# Sequence variation in a nanobody designed against the bacterial toxin RelE

Target, the addiction module toxin RelE: MKVIRFLGDSLKCLRSFPEGARQDSGYQLDKVQRGEQPDDFKPMPSIGKGVEEIRIWDESGTFRIIYTARLADAVFVLHAFQKKTQATSRKDIDLAKFRYSELMKVFK

Starting nanobody: QLQLVESGGGLVQAGGSMRLSCAASRNVNDAAMGWHRQAPGKQRELVAKITGTYTRYADSVKGRFTISRDNTKNTVYLQMNSLKVEDTAVYYCAARFYDSDETYWGQGTQVTVSS

This is the structural model for those sequences.
């Protein structure tokens, strides 16, 4: 079972989700820690190789968790956020890209 | 498009049981499914949802209601046991396909629990 590491403020962001979205997020991340795929996910190659996005449908809105599990024996959570009604914010994508690039400096 | 048709509602005595069905007009294997309800004068609320094999319930129905699905029949069910008067509401089926921002709703079925 892989350990989980939350980069930057990603844990704080996840904890700010409404209770239902937090429960769903925890379930899906636990699957990833066991080496399974989330139920609803999307590859995010524009952020980095092996980066994926967990997609959470909640009655309060839609939520995303950007992570990678392809580096060492760990799950790295790069960003967690609520998706607005338009396309995913450029700021959310850029933050995830930045954190991925910082993480890659450790794993050469 | 997707059409959702609820059935199984009606009148039931408190303490009784009832099973709701929701038939989808096409395959919903790649969709999260849910049941919501709306009592008169109240906001619509989540009752139960199912995503893959993961289920989640509103606290008010936990232990009494069970959501399930039969993907061969494109149907989702809500088994309601130990019914209470406060369970009286219109029950709506909902679906959201993976990688979609759109929620599809049924027209609803009335459940009335009498004391």

The modelled site on RelE spanned a helix carrying G20, Q23, D24 and Y27, strands carrying D40, R55, W57 and D58, and nearby loops. The nanobody's CDR2 faced mainly the helix, CDR1 lay against target W57, and CDR3 reached across the strands to target K83. Residues are numbered sequentially along each chain, not by an antibody scheme.

Each step mutated the parent sequence, meaning the best design up to that point, and was compared with it. All structures and binding effects were computed, and only experiments could confirm them.

## 1. D99T

The predicted effect of D99T, in CDR3, was strongly negative. The aspartate had formed a salt bridge with target R55, whereas the mutant could not be placed reliably on RelE. The lost charge need not have been the cause, since threonine's branched side chain may also have constrained the loop. The starting design remained the parent sequence.

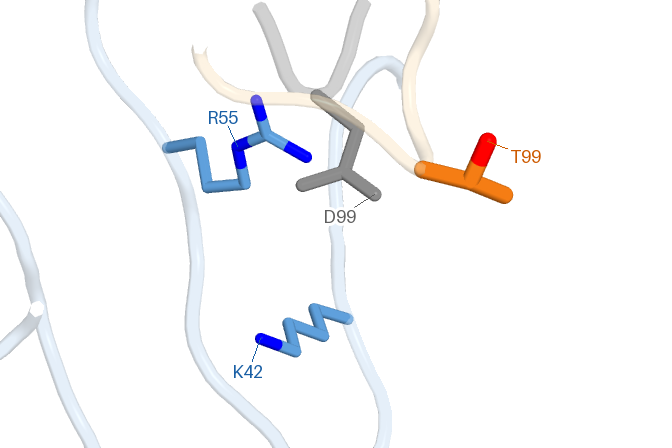
Nanobody mutation D99T, with the old side chain in gray, the new one in orange and target K42 and R55 in blue. Each close-up shows one of several predicted models, with close polar atoms joined by dashes; a bond that most other predictions lack is treated as absent in the text.

## 2. Y54K and A94F

Combining Y54K in CDR2 with A94F in CDR3 greatly reduced predicted binding. Y54 had hydrogen-bonded to target D24 and rested against D24 and Y27, while A94 had only grazed target W57. No dependable complex emerged, so the loss of one ring could not be separated from the addition of another. Neither mutation was kept.

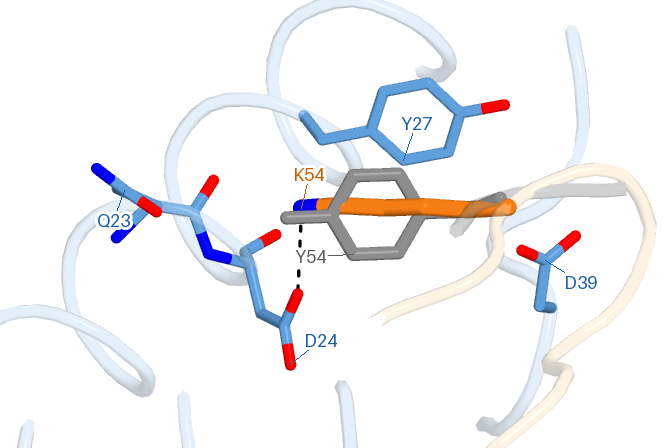
Y54K beside target Q23, D24, Y27 and D39.

## 3. M33L and D99G

With M33L in CDR1 and D99G in CDR3, predicted binding was greatly improved. Residue 33 remained at the margin of target W57. G99 gave up the salt bridge to target R55, but its backbone hydrogen-bonded to D40 and R55, and nanobody H36 came to lie against target W57. Glycine's flexibility may have let the backbone approach the strands, although neither mutation was tested alone. The double mutant became the parent sequence.

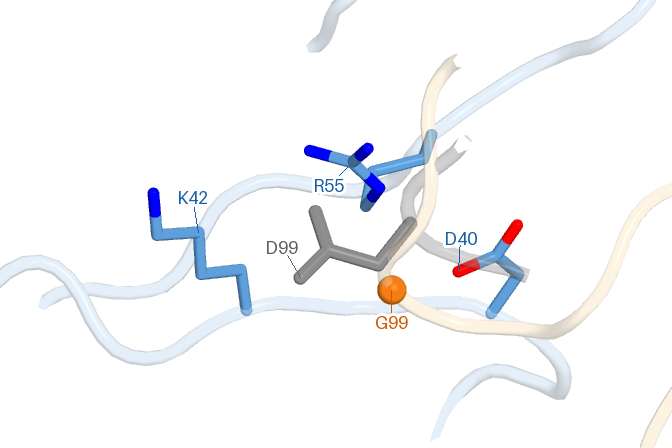
D99G beside target D40, K42 and R55.

## 4. D101N

D101N, in CDR3, was predicted to be harmful. In the new parent sequence, D101 formed salt bridges with target R55, R64 and K83, whereas asparagine merely brushed the arginines. Nanobody H36 and A94 also lost contact with target W57, although T53 gained a hydrogen bond to target Y27. Because the side chains are similar in shape, this basic cluster probably favored the negative charge. D101 was retained.

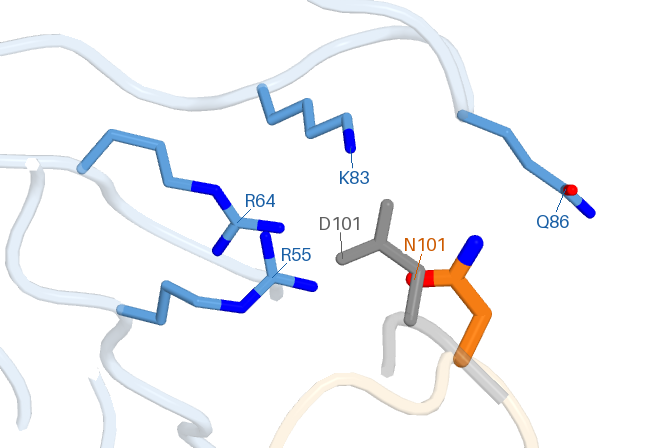
D101N among target R55, R64, K83 and Q86.

## 5. Y98F

Y98F left predicted binding essentially unchanged. Either ring at this CDR3 position lay against target D39 and D40, suggesting that the tyrosine hydroxyl contributed little. The parent sequence kept Y98.

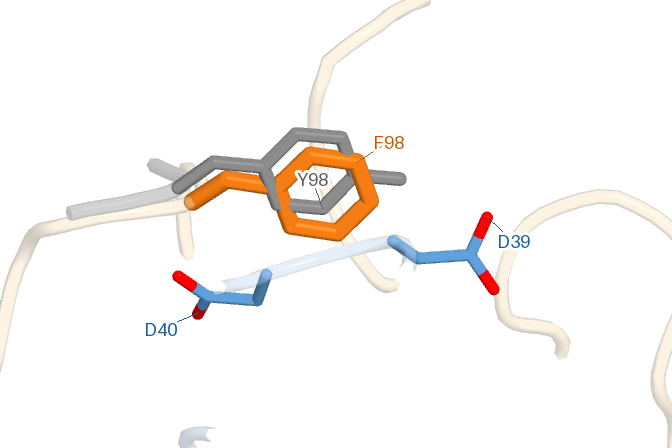
Y98F next to target D39 and D40.

## 6. R56L

The CDR2 mutation R56L had a strongly negative predicted effect. Arginine had run along target G20, Q23 and D24 and formed salt bridges with D24 and D58. Leucine is shorter and uncharged, which may explain why the mutant had no well-defined position on the target. It was not carried forward.

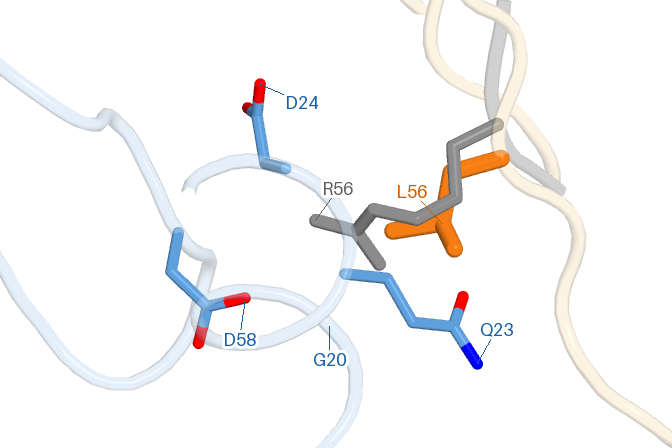
R56L near target G20, Q23, D24 and D58.

## 7. R96L and G99Y

Together, the CDR3 mutations R96L and G99Y were predicted to be very harmful. L96 still touched target W57 but lacked arginine's hydrogen bond to T62. Y99 leaned on target K42 without glycine's backbone bonds to D40 and R55. Nearby, nanobody Y98 lost contact with target D39 and D101 lost its salt bridge to target R55, which gained a bond to the backbone of nanobody F97. The loop appeared to have shifted, but neither mutation could be blamed individually, and both were discarded.

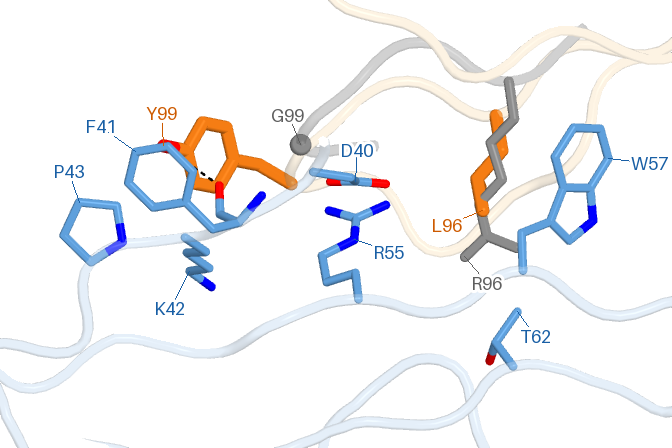
R96L and G99Y with target D40, K42, R55, W57 and T62.

## 8. R56H

Predicted binding was sharply reduced by R56H. Histidine only skimmed target G20 and Q23 and made no salt bridge to D24 or D58. The hydrogen bond from nanobody Y54 moved to the backbone of target D24, and framework L46 lost its backbone bond to target E59, although T53 gained a bond to target Y27. The mostly neutral histidine probably lacked arginine's reach and charge. R56 stayed.

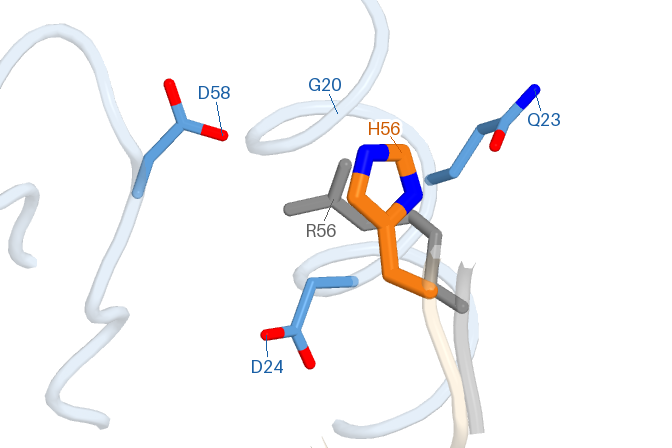
R56H near target G20, Q23, D24 and D58.

## 9. Y54G and Y98D

Pairing Y54G with Y98D gave a strongly negative predicted effect. The rings that had met target D24 and Y27 (from position 54) and D39 and D40 (from position 98) were gone, and no reliable complex was obtained. D98 might have been repelled by those acidic neighbors, but its contribution was not isolated. The parent sequence stood.

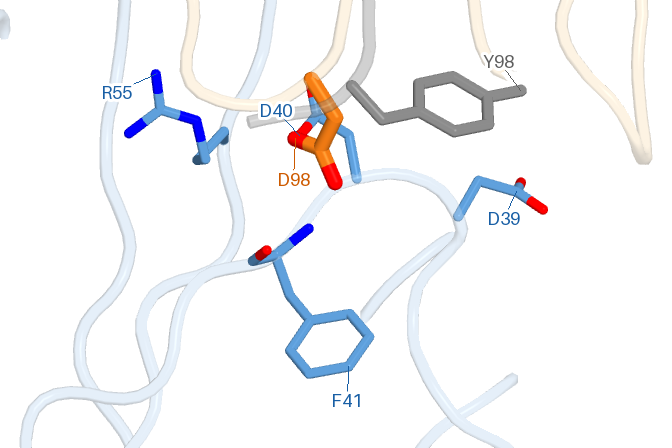
Y98D, with the variant overlaid on the parent complex, beside target D39, D40, F41 and R55.

## 10. Y54S and Y98D

Y54S with Y98D was predicted to be highly harmful. The same tyrosines were removed, and the nanobody's placement was again uncertain. Serine has a hydroxyl but is probably too short to hold it where tyrosine did, though Y98D confounded that reading. Neither mutation was adopted.

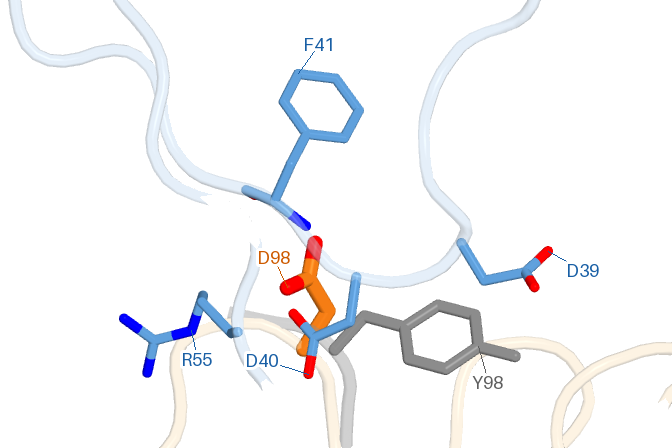
Y98D in the Y54S variant, superposed on the parent complex, with target D39, D40, F41 and R55.

## 11. Y54F

Y54F reduced predicted binding. The ring still lay against target D24 and Y27, but the hydrogen bond to D24 disappeared. Nanobody R56 also lost its packing against target D24, as did H36 against target W57, while T53 gained a bond to target Y27. The hydroxyl thus appeared to matter here more than at position 98, and Y54 was kept.

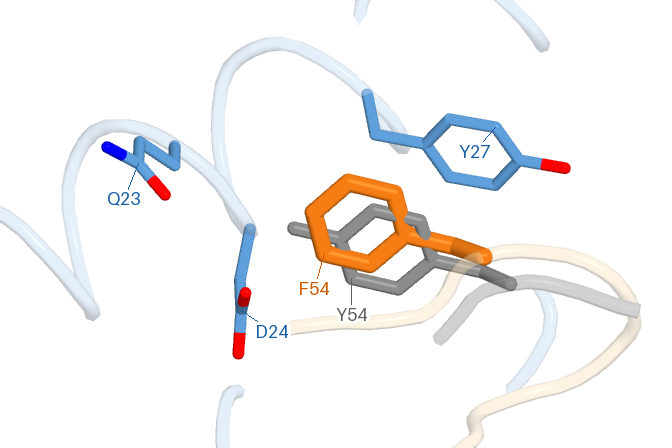
Y54F beside target Q23, D24 and Y27.

## 12. Y54G

On its own, Y54G had a strongly negative predicted effect. Glycine offered neither ring nor hydroxyl to target D24 and Y27, and no trustworthy arrangement was found. This mutation could therefore have accounted for step 9, leaving the effect of Y98D unresolved. The parent sequence was unaltered.

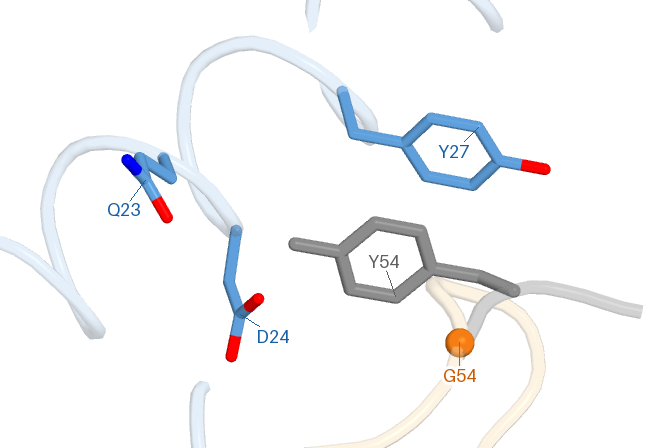
Y54G beside target Q23, D24 and Y27.

## 13. G99K

G99K was predicted to be helpful. Lysine preserved the backbone bonds to target D40 and R55, added a hydrogen bond to the backbone of F41 and lay along K42. Nanobody T53 also gained a bond to target Y27. The backbone bonds evidently did not require glycine, and a long, flexible side chain seemed able to reach further partners without disturbing them. K99 entered the parent sequence.

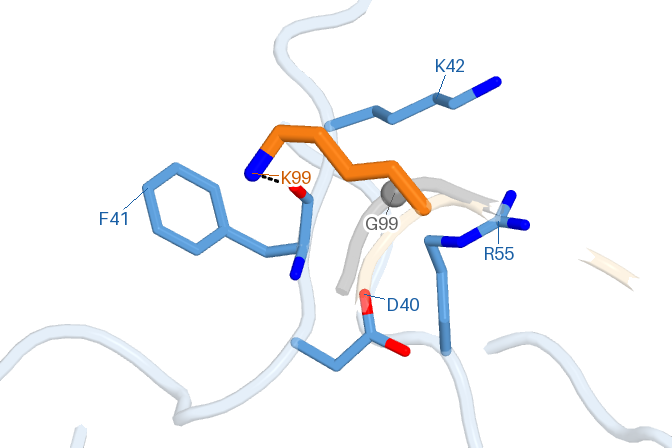
G99K with target D40, F41, K42 and R55.

## 14. R56T

With R56T, predicted binding was greatly reduced. Arginine had contacted target G20 and Q23 and paired with D24 and D58, whereas the mutant could not be positioned with confidence. Like leucine and histidine, threonine presumably could not carry a positive charge to those aspartates. The mutation was dropped.

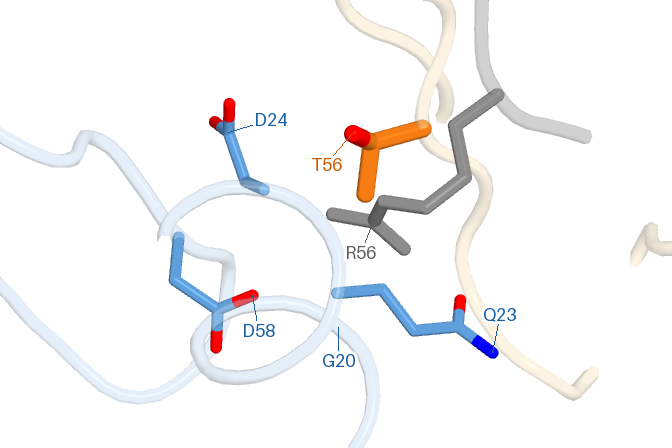
R56T near target G20, Q23, D24 and D58.

## 15. T51S

T51S, in CDR2, was predicted to be harmless but offered no clear gain. Threonine had rested against target D39, and serine hydrogen-bonded to it instead, perhaps an even exchange. T51 remained in the parent sequence.

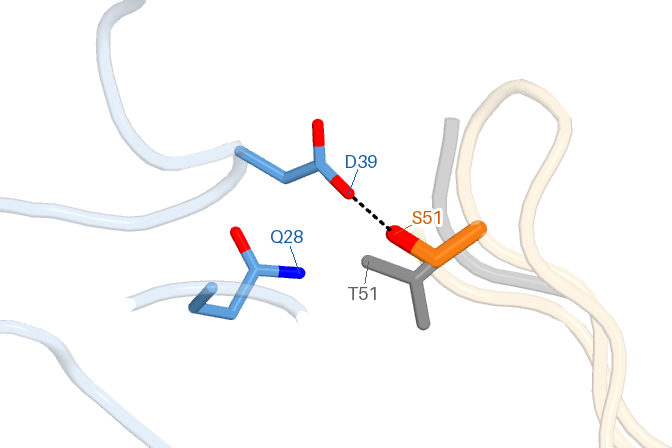
T51S next to target Q28 and D39.

## 16. Y54A

The predicted effect of Y54A was severely negative. A methyl group presumably could not replace tyrosine's packing against target D24 and Y27 or its hydrogen bond to D24. As with every non-aromatic residue tried here, no convincing complex resulted, and Y54 was retained.

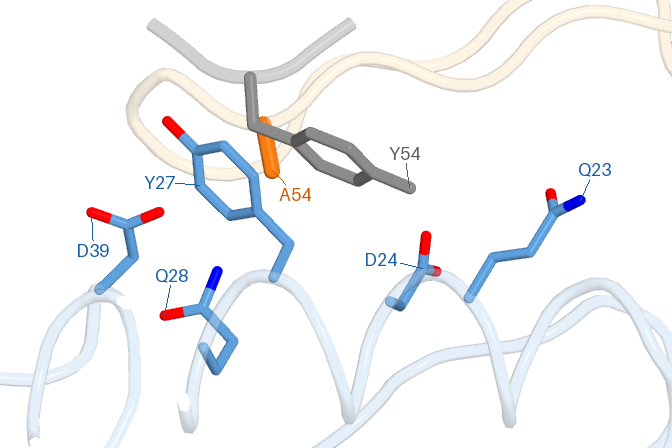
Y54A among target Q23, D24, Y27, Q28 and D39.

## 17. A32N

A32N, in CDR1, had a positive predicted effect. Asparagine kept alanine's contact with target W57 and added a hydrogen bond to D40. Its amide probably helped by supplying a donor within reach of that acidic residue at no cost in packing. The mutation was carried forward.

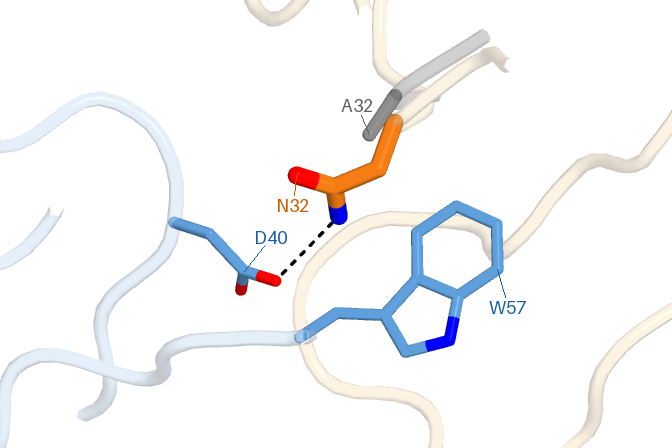
A32N with target D40 and W57.

## The resulting design and the preferences of RelE

The best design overall carried A32N, M33L and D99K relative to the start: QLQLVESGGGLVQAGGSMRLSCAASRNVNDANLGWHRQAPGKQRELVAKITGTYTRYADSVKGRFTISRDNTKNTVYLQMNSLKVEDTAVYYCAARFYKSDETYWGQGTQVTVSS

Its predicted binding was greatly improved over that of the starting nanobody, and its interface was modelled with confidence.

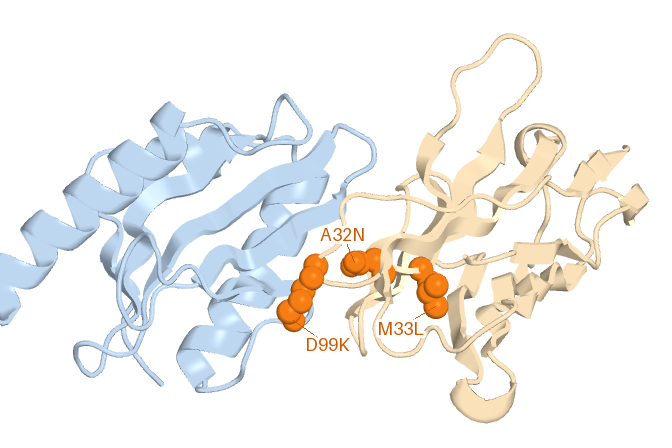
The whole final complex, with RelE in pale blue, the nanobody in pale orange and side chains differing from the start as orange spheres.

Against the RelE helix, the predictions favored tyrosine at nanobody position 54, with its ring on target Y27 and its hydroxyl bonded to D24. At position 56 they favored arginine, long and charged enough to bridge target D24 and D58. Nanobody K49 also paired with target D24, but was never varied.

Across the strands, they favored a negative charge at position 101, facing target R55, R64 and K83, and asparagine at position 32, reaching target D40. Position 99 did best with lysine, which combined backbone bonds to target D40 and R55 with contacts to F41 and K42. Nanobody N32, A94, R96 and T103 gathered around target W57. Position 98 accepted tyrosine or phenylalanine, and position 51 threonine or serine.

The predictions argued against removing the ring or hydroxyl at 54, placing shorter, neutral residues at 56, neutralizing 101 or introducing threonine at 99. A94F, R96L, Y98D and G99Y appeared only in unfavorable pairs, and M33L was introduced only in a favorable one, so their individual effects remained unknown.